Mutations in a minibinder against dUTPase

Target sequence: MDWKQLYNMQKELDRYIEEKNNLENKNVFQEKHLALLVELGELANETRCFKFWSQKPRNEKHIILEEYVDGIHFILSLGIENDFYYMSEEKTAPKYTETEQFIKVFQACTQFHSFPTEANYQVMFESYLQLGKLLGFNEKDIQSAYLQKNEVNFKRQDTGY

Starting binder sequence: RELTPEERFQAALRRSFARYARENGITYDELMARARAADDDPELGRRMSRVFVLVFMRAVQEFFREEAAASQ

Modelled complex:
Amino acid sequence: MDWKQLYNMQKELDRYIEEKNNLENKNVFQEKHLALLVELGELANETRCFKFWSQKPRNEKHIILEEYVDGIHFILSLGIENDFYYMSEEKTAPKYTETEQFIKVFQACTQFHSFPTEANYQVMFESYLQLGKLLGFNEKDIQSAYLQKNEVNFKRQDTGY
Amino acid sequence: RELTPEERFQAALRRSFARYARENGITYDELMARARAADDDPELGRRMSRVFVLVFMRAVQEFFREEAAASQ
Repeated sequence: MDWKQLYNMQKELDRYIEEKNNLENKNVFQEKHLALLVELGELANETRCFKFWSQKPRNEKHIILEEYVDGIHFILSLGIENDFYYMSEEKTAPKYTETEQFIKVFQACTQFHSFPTEANYQVMFESYLQLGKLLGFNEKDIQSAYLQKNEVNFKRQDTGY
Repeated sequence: RELTPEERFQAALRRSFARYARENGITYDELMARARAADDDPELGRRMSRVFVLVFMRAVQEFFREEAAASQ
């Protein structure tokens, strides 16, 4: 999967949102970081991985994928804002449980926020992709969901929803 | 035996639930009863979903604070 295409689409979406909301030249790094953490909590909620009190199975896979893609939007946007672009690496087999991988993602997000370097951006993106793999999402699944979600986001900005 | 990171996180999560209960003037047992009931009650489920996100995020923050302190 070529991430360059998704970065180009995210750039277009970001410009659209910034123009429609009068946010040009605004520093929204803190807001995007917080939004990403909220999306991670919502994703964890949908997977139910931390709900030790419940026997209920996780939500439908398409609902989980929709929440996962929200995180992709913010991670791409954070990269664009800092001029960092993820370079695909050869994937190794995941060695963590879903809960452990969520914790790793939160750690990587916090590290990037504190020290916004290209190396920390790469680690954050990679850790999030490992989470996606554990949840059963391949690159094609992510791309299709991103394109569909991106179309909805454009419509919401055009109509004010 | 030294706890795994997941075991330490689960402890932080339980403390986060206990904190939420105190802040809202209910017992831990009452809060957990609501958490279990949320599986079968859509309206309660929607309200509790927000609680779960808050409690989860607080637990993560507490976990990182404790991990940082332990490494000093």

All structures and all changes in binding described here are computational predictions, and none has been checked by measurement.

Trial 1 makes V53W in the binder's third helix, where Val53 rests against target Gly41 and Glu42. Predicted affinity is lower, and the starting design remains the baseline. The model cannot place the mutant reliably, probably because an indole ring is too large for a site so close to the backbone of the target helix.

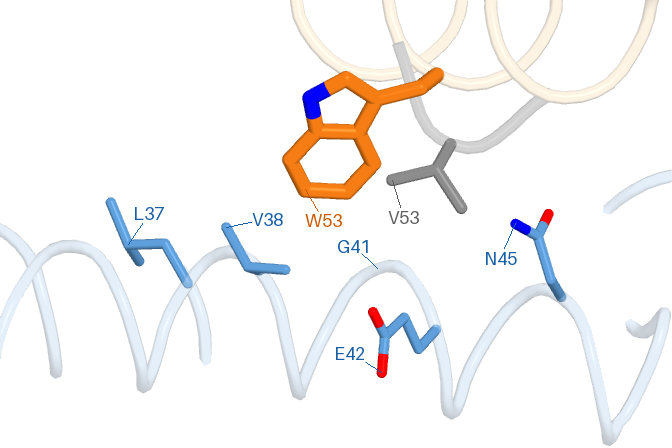
V53W near target Val38, Gly41 and Glu42, with the old side chain in gray, the new one in orange and target residues in blue. Only one of the repeated predictions is pictured each time, with dashes for its possible hydrogen bonds; a bond that most other predictions lack is treated as absent in the text.

Trial 2 tests Q10I in the first helix, where Gln10 only grazes target Phe50 and Phe52. Predicted binding is about the same, and the mutation is not kept. Ile10 settles against target Phe52, but binder Glu6 loses its packing with target Glu100, and the new nonpolar contact brings no evident net gain.

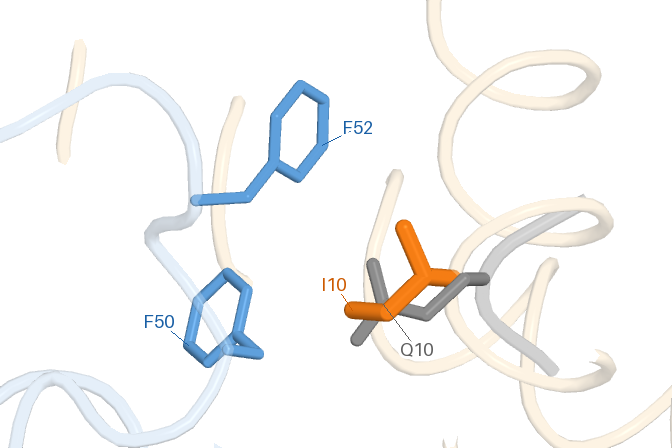
Q10I beside target Phe50 and Phe52.

Trial 3, E6D, shortens a first-helix glutamate that hydrogen-bonds to target Thr97 and touches Thr99 and the similarly charged Glu100. The modelled interaction is essentially unchanged, so Glu6 stays. Asp6 hardly reaches the target, and the lost hydrogen bond may be offset by reduced repulsion.

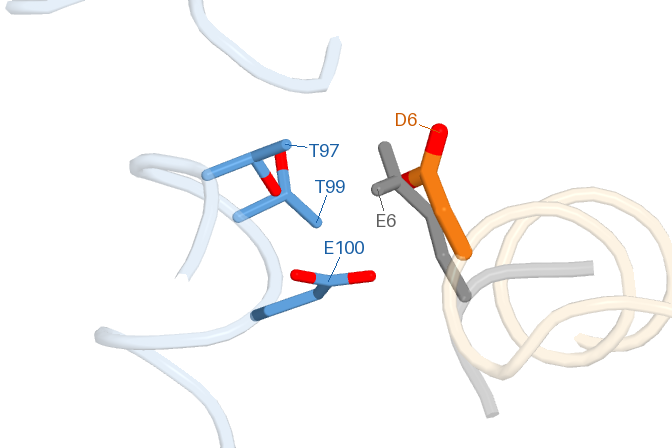
E6D with target Thr97, Thr99 and Glu100.

Trial 4 introduces F17M in the first helix, where Phe17 lies against target Trp53. Predicted affinity holds level, and the baseline stands. Met17 also reaches Trp53, while binder Glu6 adds packing with target Thr97. A flexible nonpolar chain apparently can stand in for the ring.

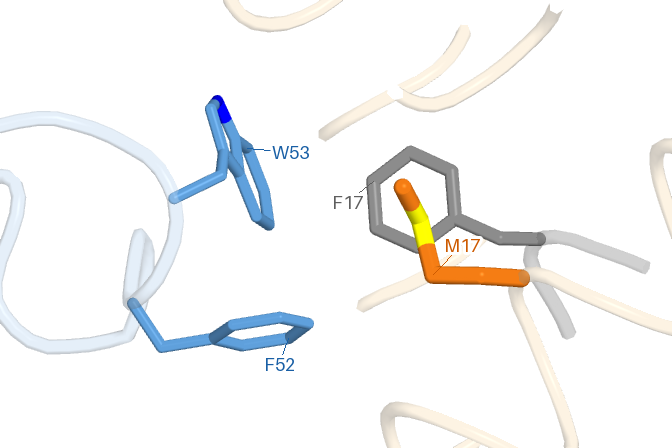
F17M next to target Phe52 and Trp53.

Trial 5 makes V60N in the third helix, replacing a valine that contacts target Phe106. Predicted affinity is much higher, and this design becomes the baseline. Asn60 still touches Phe106. Elsewhere, binder Val53 gains target Val38 and binder Phe56 gains target Phe102, while binder Phe64 loses Phe106. The helix may sit a little differently, but the contacts do not explain so large a gain from a polar residue with no new hydrogen bond to the target.

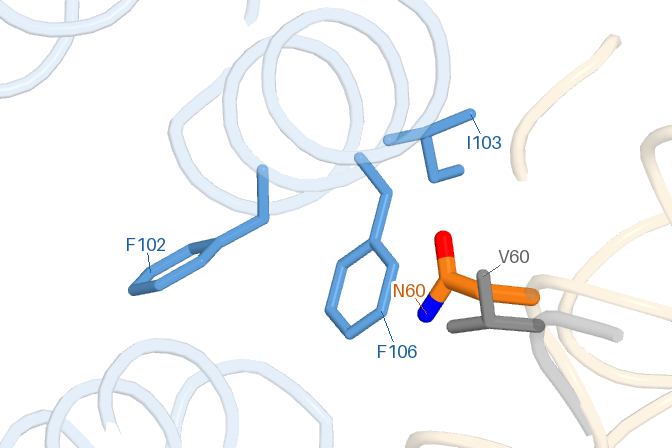
V60N with target Phe102, Ile103 and Phe106.

Trial 6 applies F17M to the new baseline, in which Phe17 touches both Phe52 and Trp53 of the target. Modelled binding shows no clear change, and Phe17 is retained. Met17 keeps only the Trp53 contact, suggesting that the other contributes little.

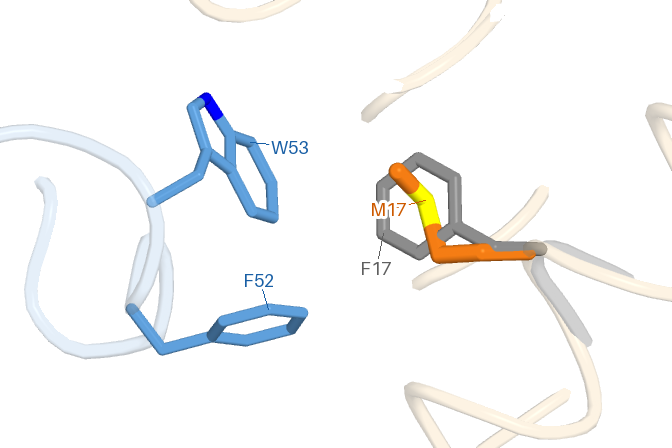
F17M in the Asn60 design, beside target Phe52 and Trp53.

Trial 7 combines E6K+Q10F+L13F+V53A. Beforehand, Glu6 hydrogen-bonds to target Thr97, Gln10 skims target Phe50 and Phe52, Leu13 presses on those same rings, and Val53 meets target Val38, Gly41 and Glu42. By the model, the variant is far less likely to bind, and it is discarded. No dependable bound structure emerges. Two added rings might crowd the target's aromatic loop, and alanine might leave a gap, but no single mutation can be blamed.

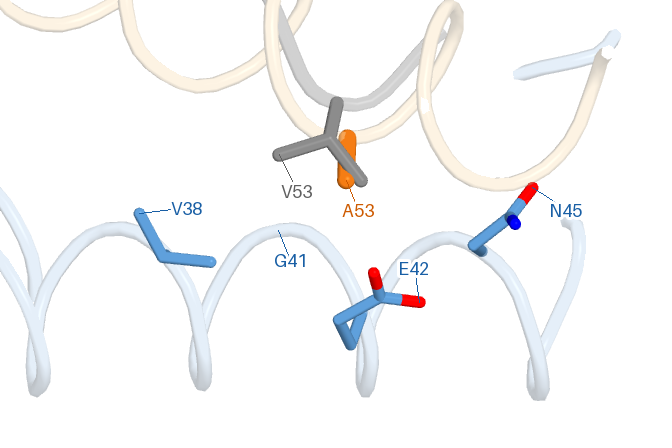
V53A, one of the four mutations, with target Val38, Gly41, Glu42 and Asn45.

Trial 8 spans all three helices with R14Y+M32V+F52R+F56L. Arg14 touches target Phe52, and Met32 touches target Phe52 and Trp53. The binder's own Phe52 lies against target Phe50, Lys51 and Trp53, and Phe56 against target Gly41, Ala44, Phe50 and Phe102. The set is predicted to impair binding severely and is dropped. The complex is too uncertain for its contacts to be read. Shrinking two nonpolar side chains and charging a third position plausibly disrupts the hydrophobic center of the interface, although the effects cannot be separated.

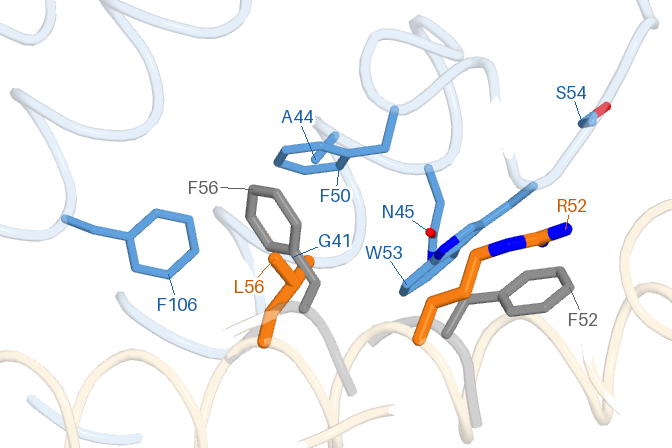
F56L and F52R among target Gly41, Ala44, Phe50 and Trp53.

Trial 9, N60P, replaces the asparagine adjoining target Phe106. The modelled interaction gets much weaker, so Asn60 stays. The binder has no reliable placement on the target. Proline lacks the backbone amide hydrogen needed within a helix and probably distorts the third one.

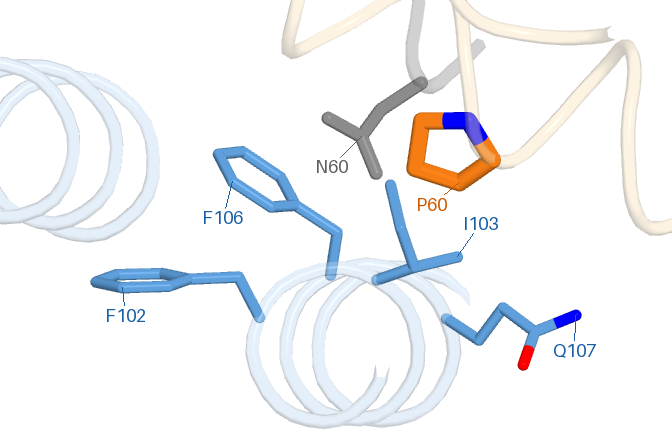
N60P near target Phe102, Ile103, Phe106 and Gln107.

Trial 10 makes S49K early in the third helix, where Ser49 forms hydrogen bonds with target Asn45, one involving backbone. The mutation is predicted to improve binding and is carried forward. Lys49 keeps the backbone bond, lies along Asn45 and forms a salt bridge with target Glu46. Binder Ala35 also regains a backbone hydrogen bond to target Trp53 seen in the starting design. The charge pair, beyond what serine can offer, is the likely source of the gain.

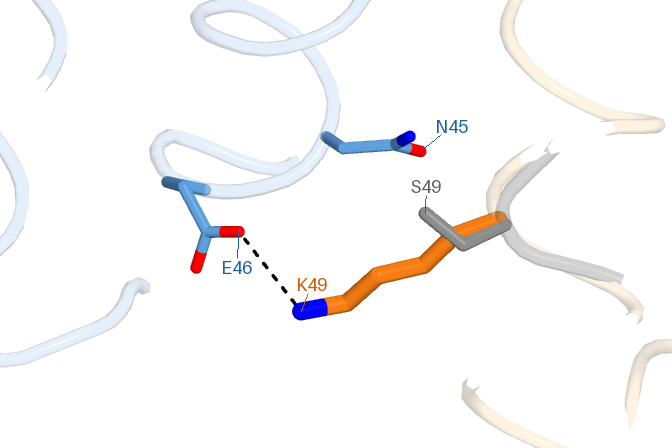
S49K with target Asn45 and Glu46.

Trial 11 tests F52L, removing the binder ring that meets target Phe50, Lys51 and Trp53. Predicted affinity is far lower, and the baseline is kept. Leu52 reaches only Trp53. Binder Phe17 also loses target Phe52, Ala35 loses its hydrogen bond, and Lys49 no longer packs against target Asn45. The broad ring seems necessary to span this loop and support the neighboring contacts.

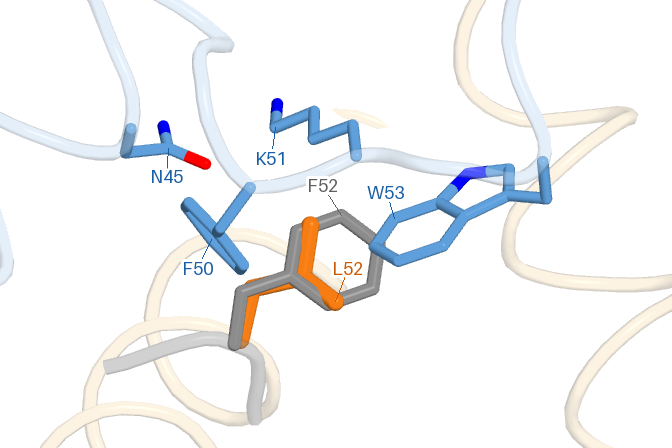
F52L beside target Phe50, Lys51 and Trp53.

Trial 12 introduces P5V near the start of the first helix, where Pro5 has no consistent contact with the target. The modelled interaction gets stronger, and Val5 joins the baseline. It leans on target Glu100, while binder Glu6 gains packing with target Thr97 and Gln10 with target Phe52. Both the added surface and a small adjustment of the helix could contribute.

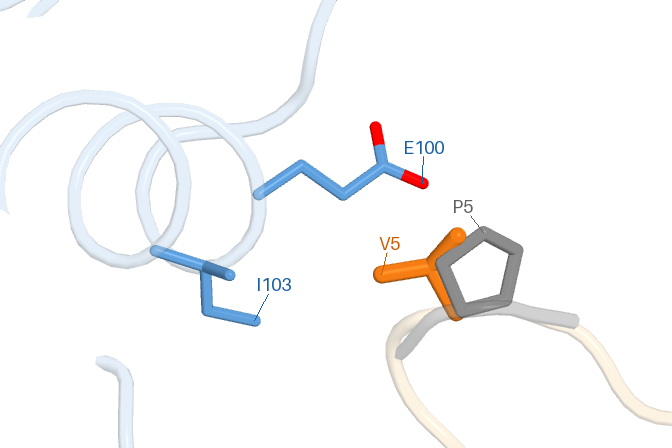
P5V near target Glu100 and Ile103.

Trial 13, N60Y, puts an aromatic residue in place of the asparagine touching target Phe106. The model makes this design much less likely to bind, and it is set aside. Tyr60 contacts target Phe106 and Gln107 and hydrogen-bonds to their backbone and to Thr110. Among other shifts, however, binder Lys49 loses its backbone bond and packing with target Asn45, and Phe9 trades target Thr99 for Phe50. The bulky ring may win local contacts at the cost of the overall fit.

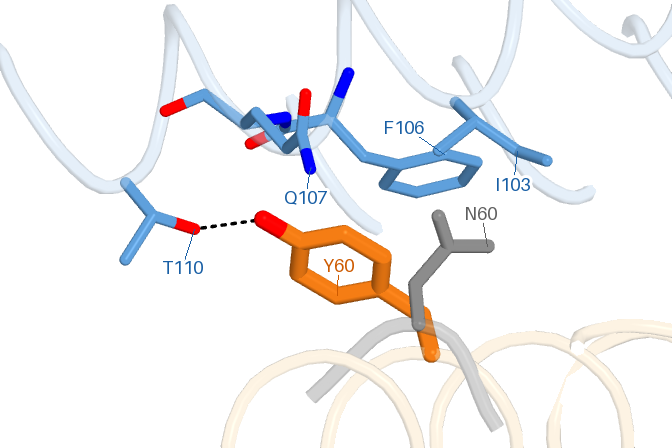
N60Y with target Ile103, Phe106, Gln107 and Thr110.

Trial 14 combines L13V+M57L+E62A+F64L. Leu13 contacts target Phe50 and Phe52. In the third helix, Met57 touches target Leu37, Val38 and Phe106, Glu62 makes no lasting contact, and Phe64 touches target Gln107. Predicted affinity is higher, and all four mutations are kept. Val13 retains both rings, Leu57 retains Leu37 and Phe106, Ala62 stays clear of the target, and Leu64 reaches target Ile103, Phe106 and Gln107. Binder Phe56 gains target Leu40, while Val53 loses target Val38. A closer fit of the third helix is plausible, but no mutation is tested alone.

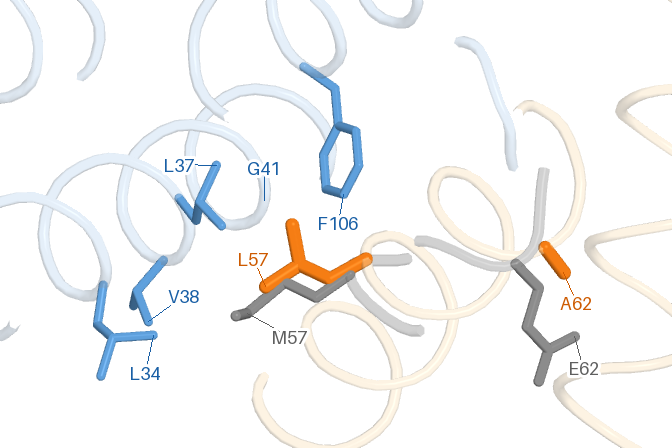
M57L and E62A, with target Leu37, Val38, Gly41 and Phe106.

Trial 15 makes Q61Y at a third-helix glutamine that borders target Phe106. Predicted binding is comparable, and Gln61 remains. Tyr61 touches the same residue and finds no further partner, so the ring appears to add little.

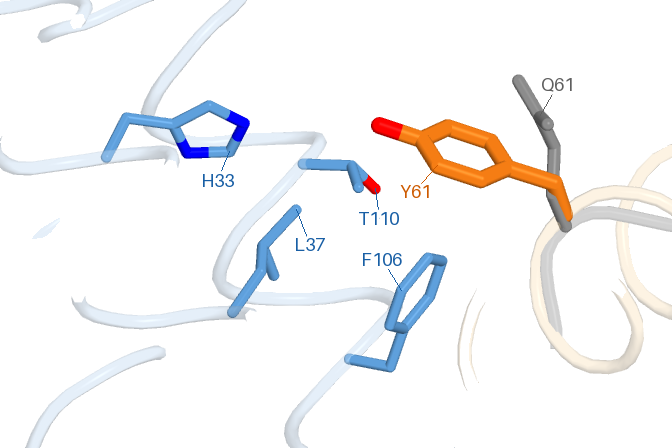
Q61Y near target His33, Leu37, Phe106 and Thr110.

Trial 16, F17N, exchanges the ring resting on target Trp53 for a small amide. There is little difference in predicted affinity, and the mutation is not adopted. Asn17 only brushes target Phe52 and Trp53, and binder Ala35 loses its backbone bond to Trp53. Together with the methionine trials, this suggests that position 17 is not a major anchor.

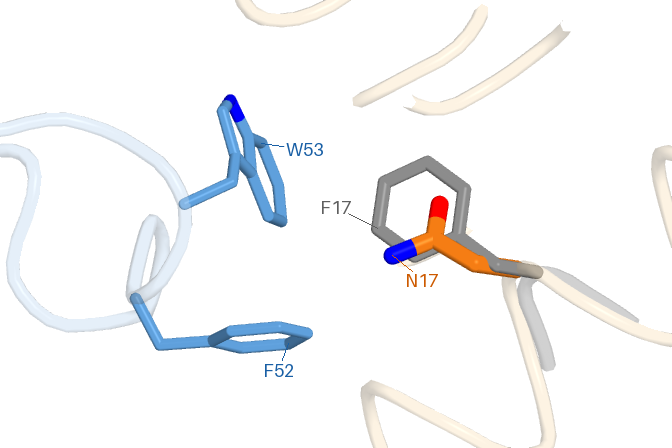
F17N beside target Phe52 and Trp53.

Trial 17, N60V, restores the original valine where Asn60 meets target Phe106. The modelled interaction is about as strong as before, and Asn60 is retained. Val60 touches target Ile103 and Phe106. Contacts shift along the helix, with binder Lys49 gaining target Glu42 but losing its salt bridge and backbone bond. The large advantage of asparagine in trial 5 thus seems to depend on the surrounding sequence, which has since changed.

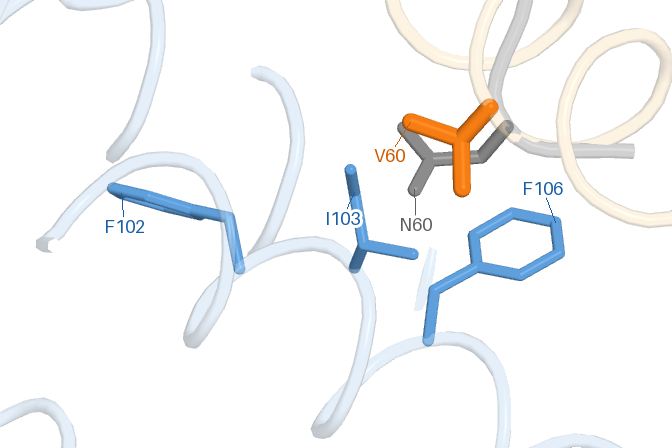
N60V with target Phe102, Ile103 and Phe106.

The best design overall is that of trial 14, carrying P5V+L13V+S49K+M57L+V60N+E62A+F64L. Its predicted affinity is far higher than that of the starting design, and its interface is modelled with confidence.

Final binder sequence: RELTVEERFQAAVRRSFARYARENGITYDELMARARAADDDPELGRRMKRVFVLVFLRANQAFLREEAAASQ

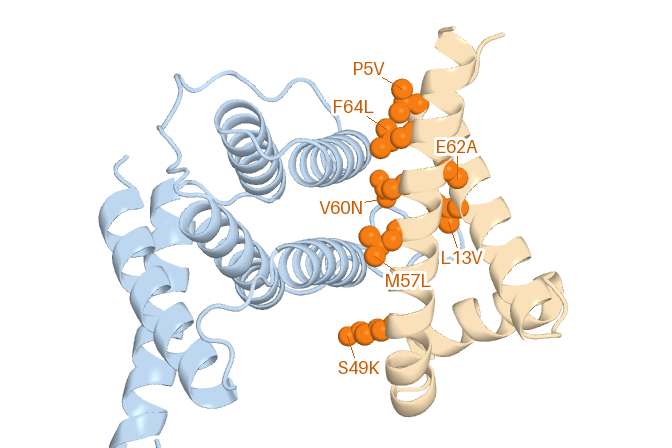
The final complex, with the target in pale blue, the binder in pale orange and side chains that differ from the start as orange spheres.

The predictions favor a binder that covers the target's aromatic loop at Phe50, Phe52 and Trp53 and lays a helix across the surface around target Gly41 and Phe106. Binder Phe52 is the clearest anchor, and leucine does not replace it. Binder Phe56 and Met32 supply further nonpolar packing, although they are changed only within a group. Compact aliphatic residues suit binder positions 5 and 53, and Val13, Leu57 and Leu64 are favored as a set with Ala62. A lysine at position 49 complements target Glu46, while the untested binder Asp39 pairs with target Arg48.

At binder position 60 the predictions favor a modest side chain, with asparagine and valine comparable in the final sequence. Positions 6, 10, 17 and 61 tolerate the single mutations tried without benefiting. The model disfavors tryptophan at 53, tyrosine or proline at 60, and loss of the ring at 52, and extra local contacts are no assurance of stronger predicted binding.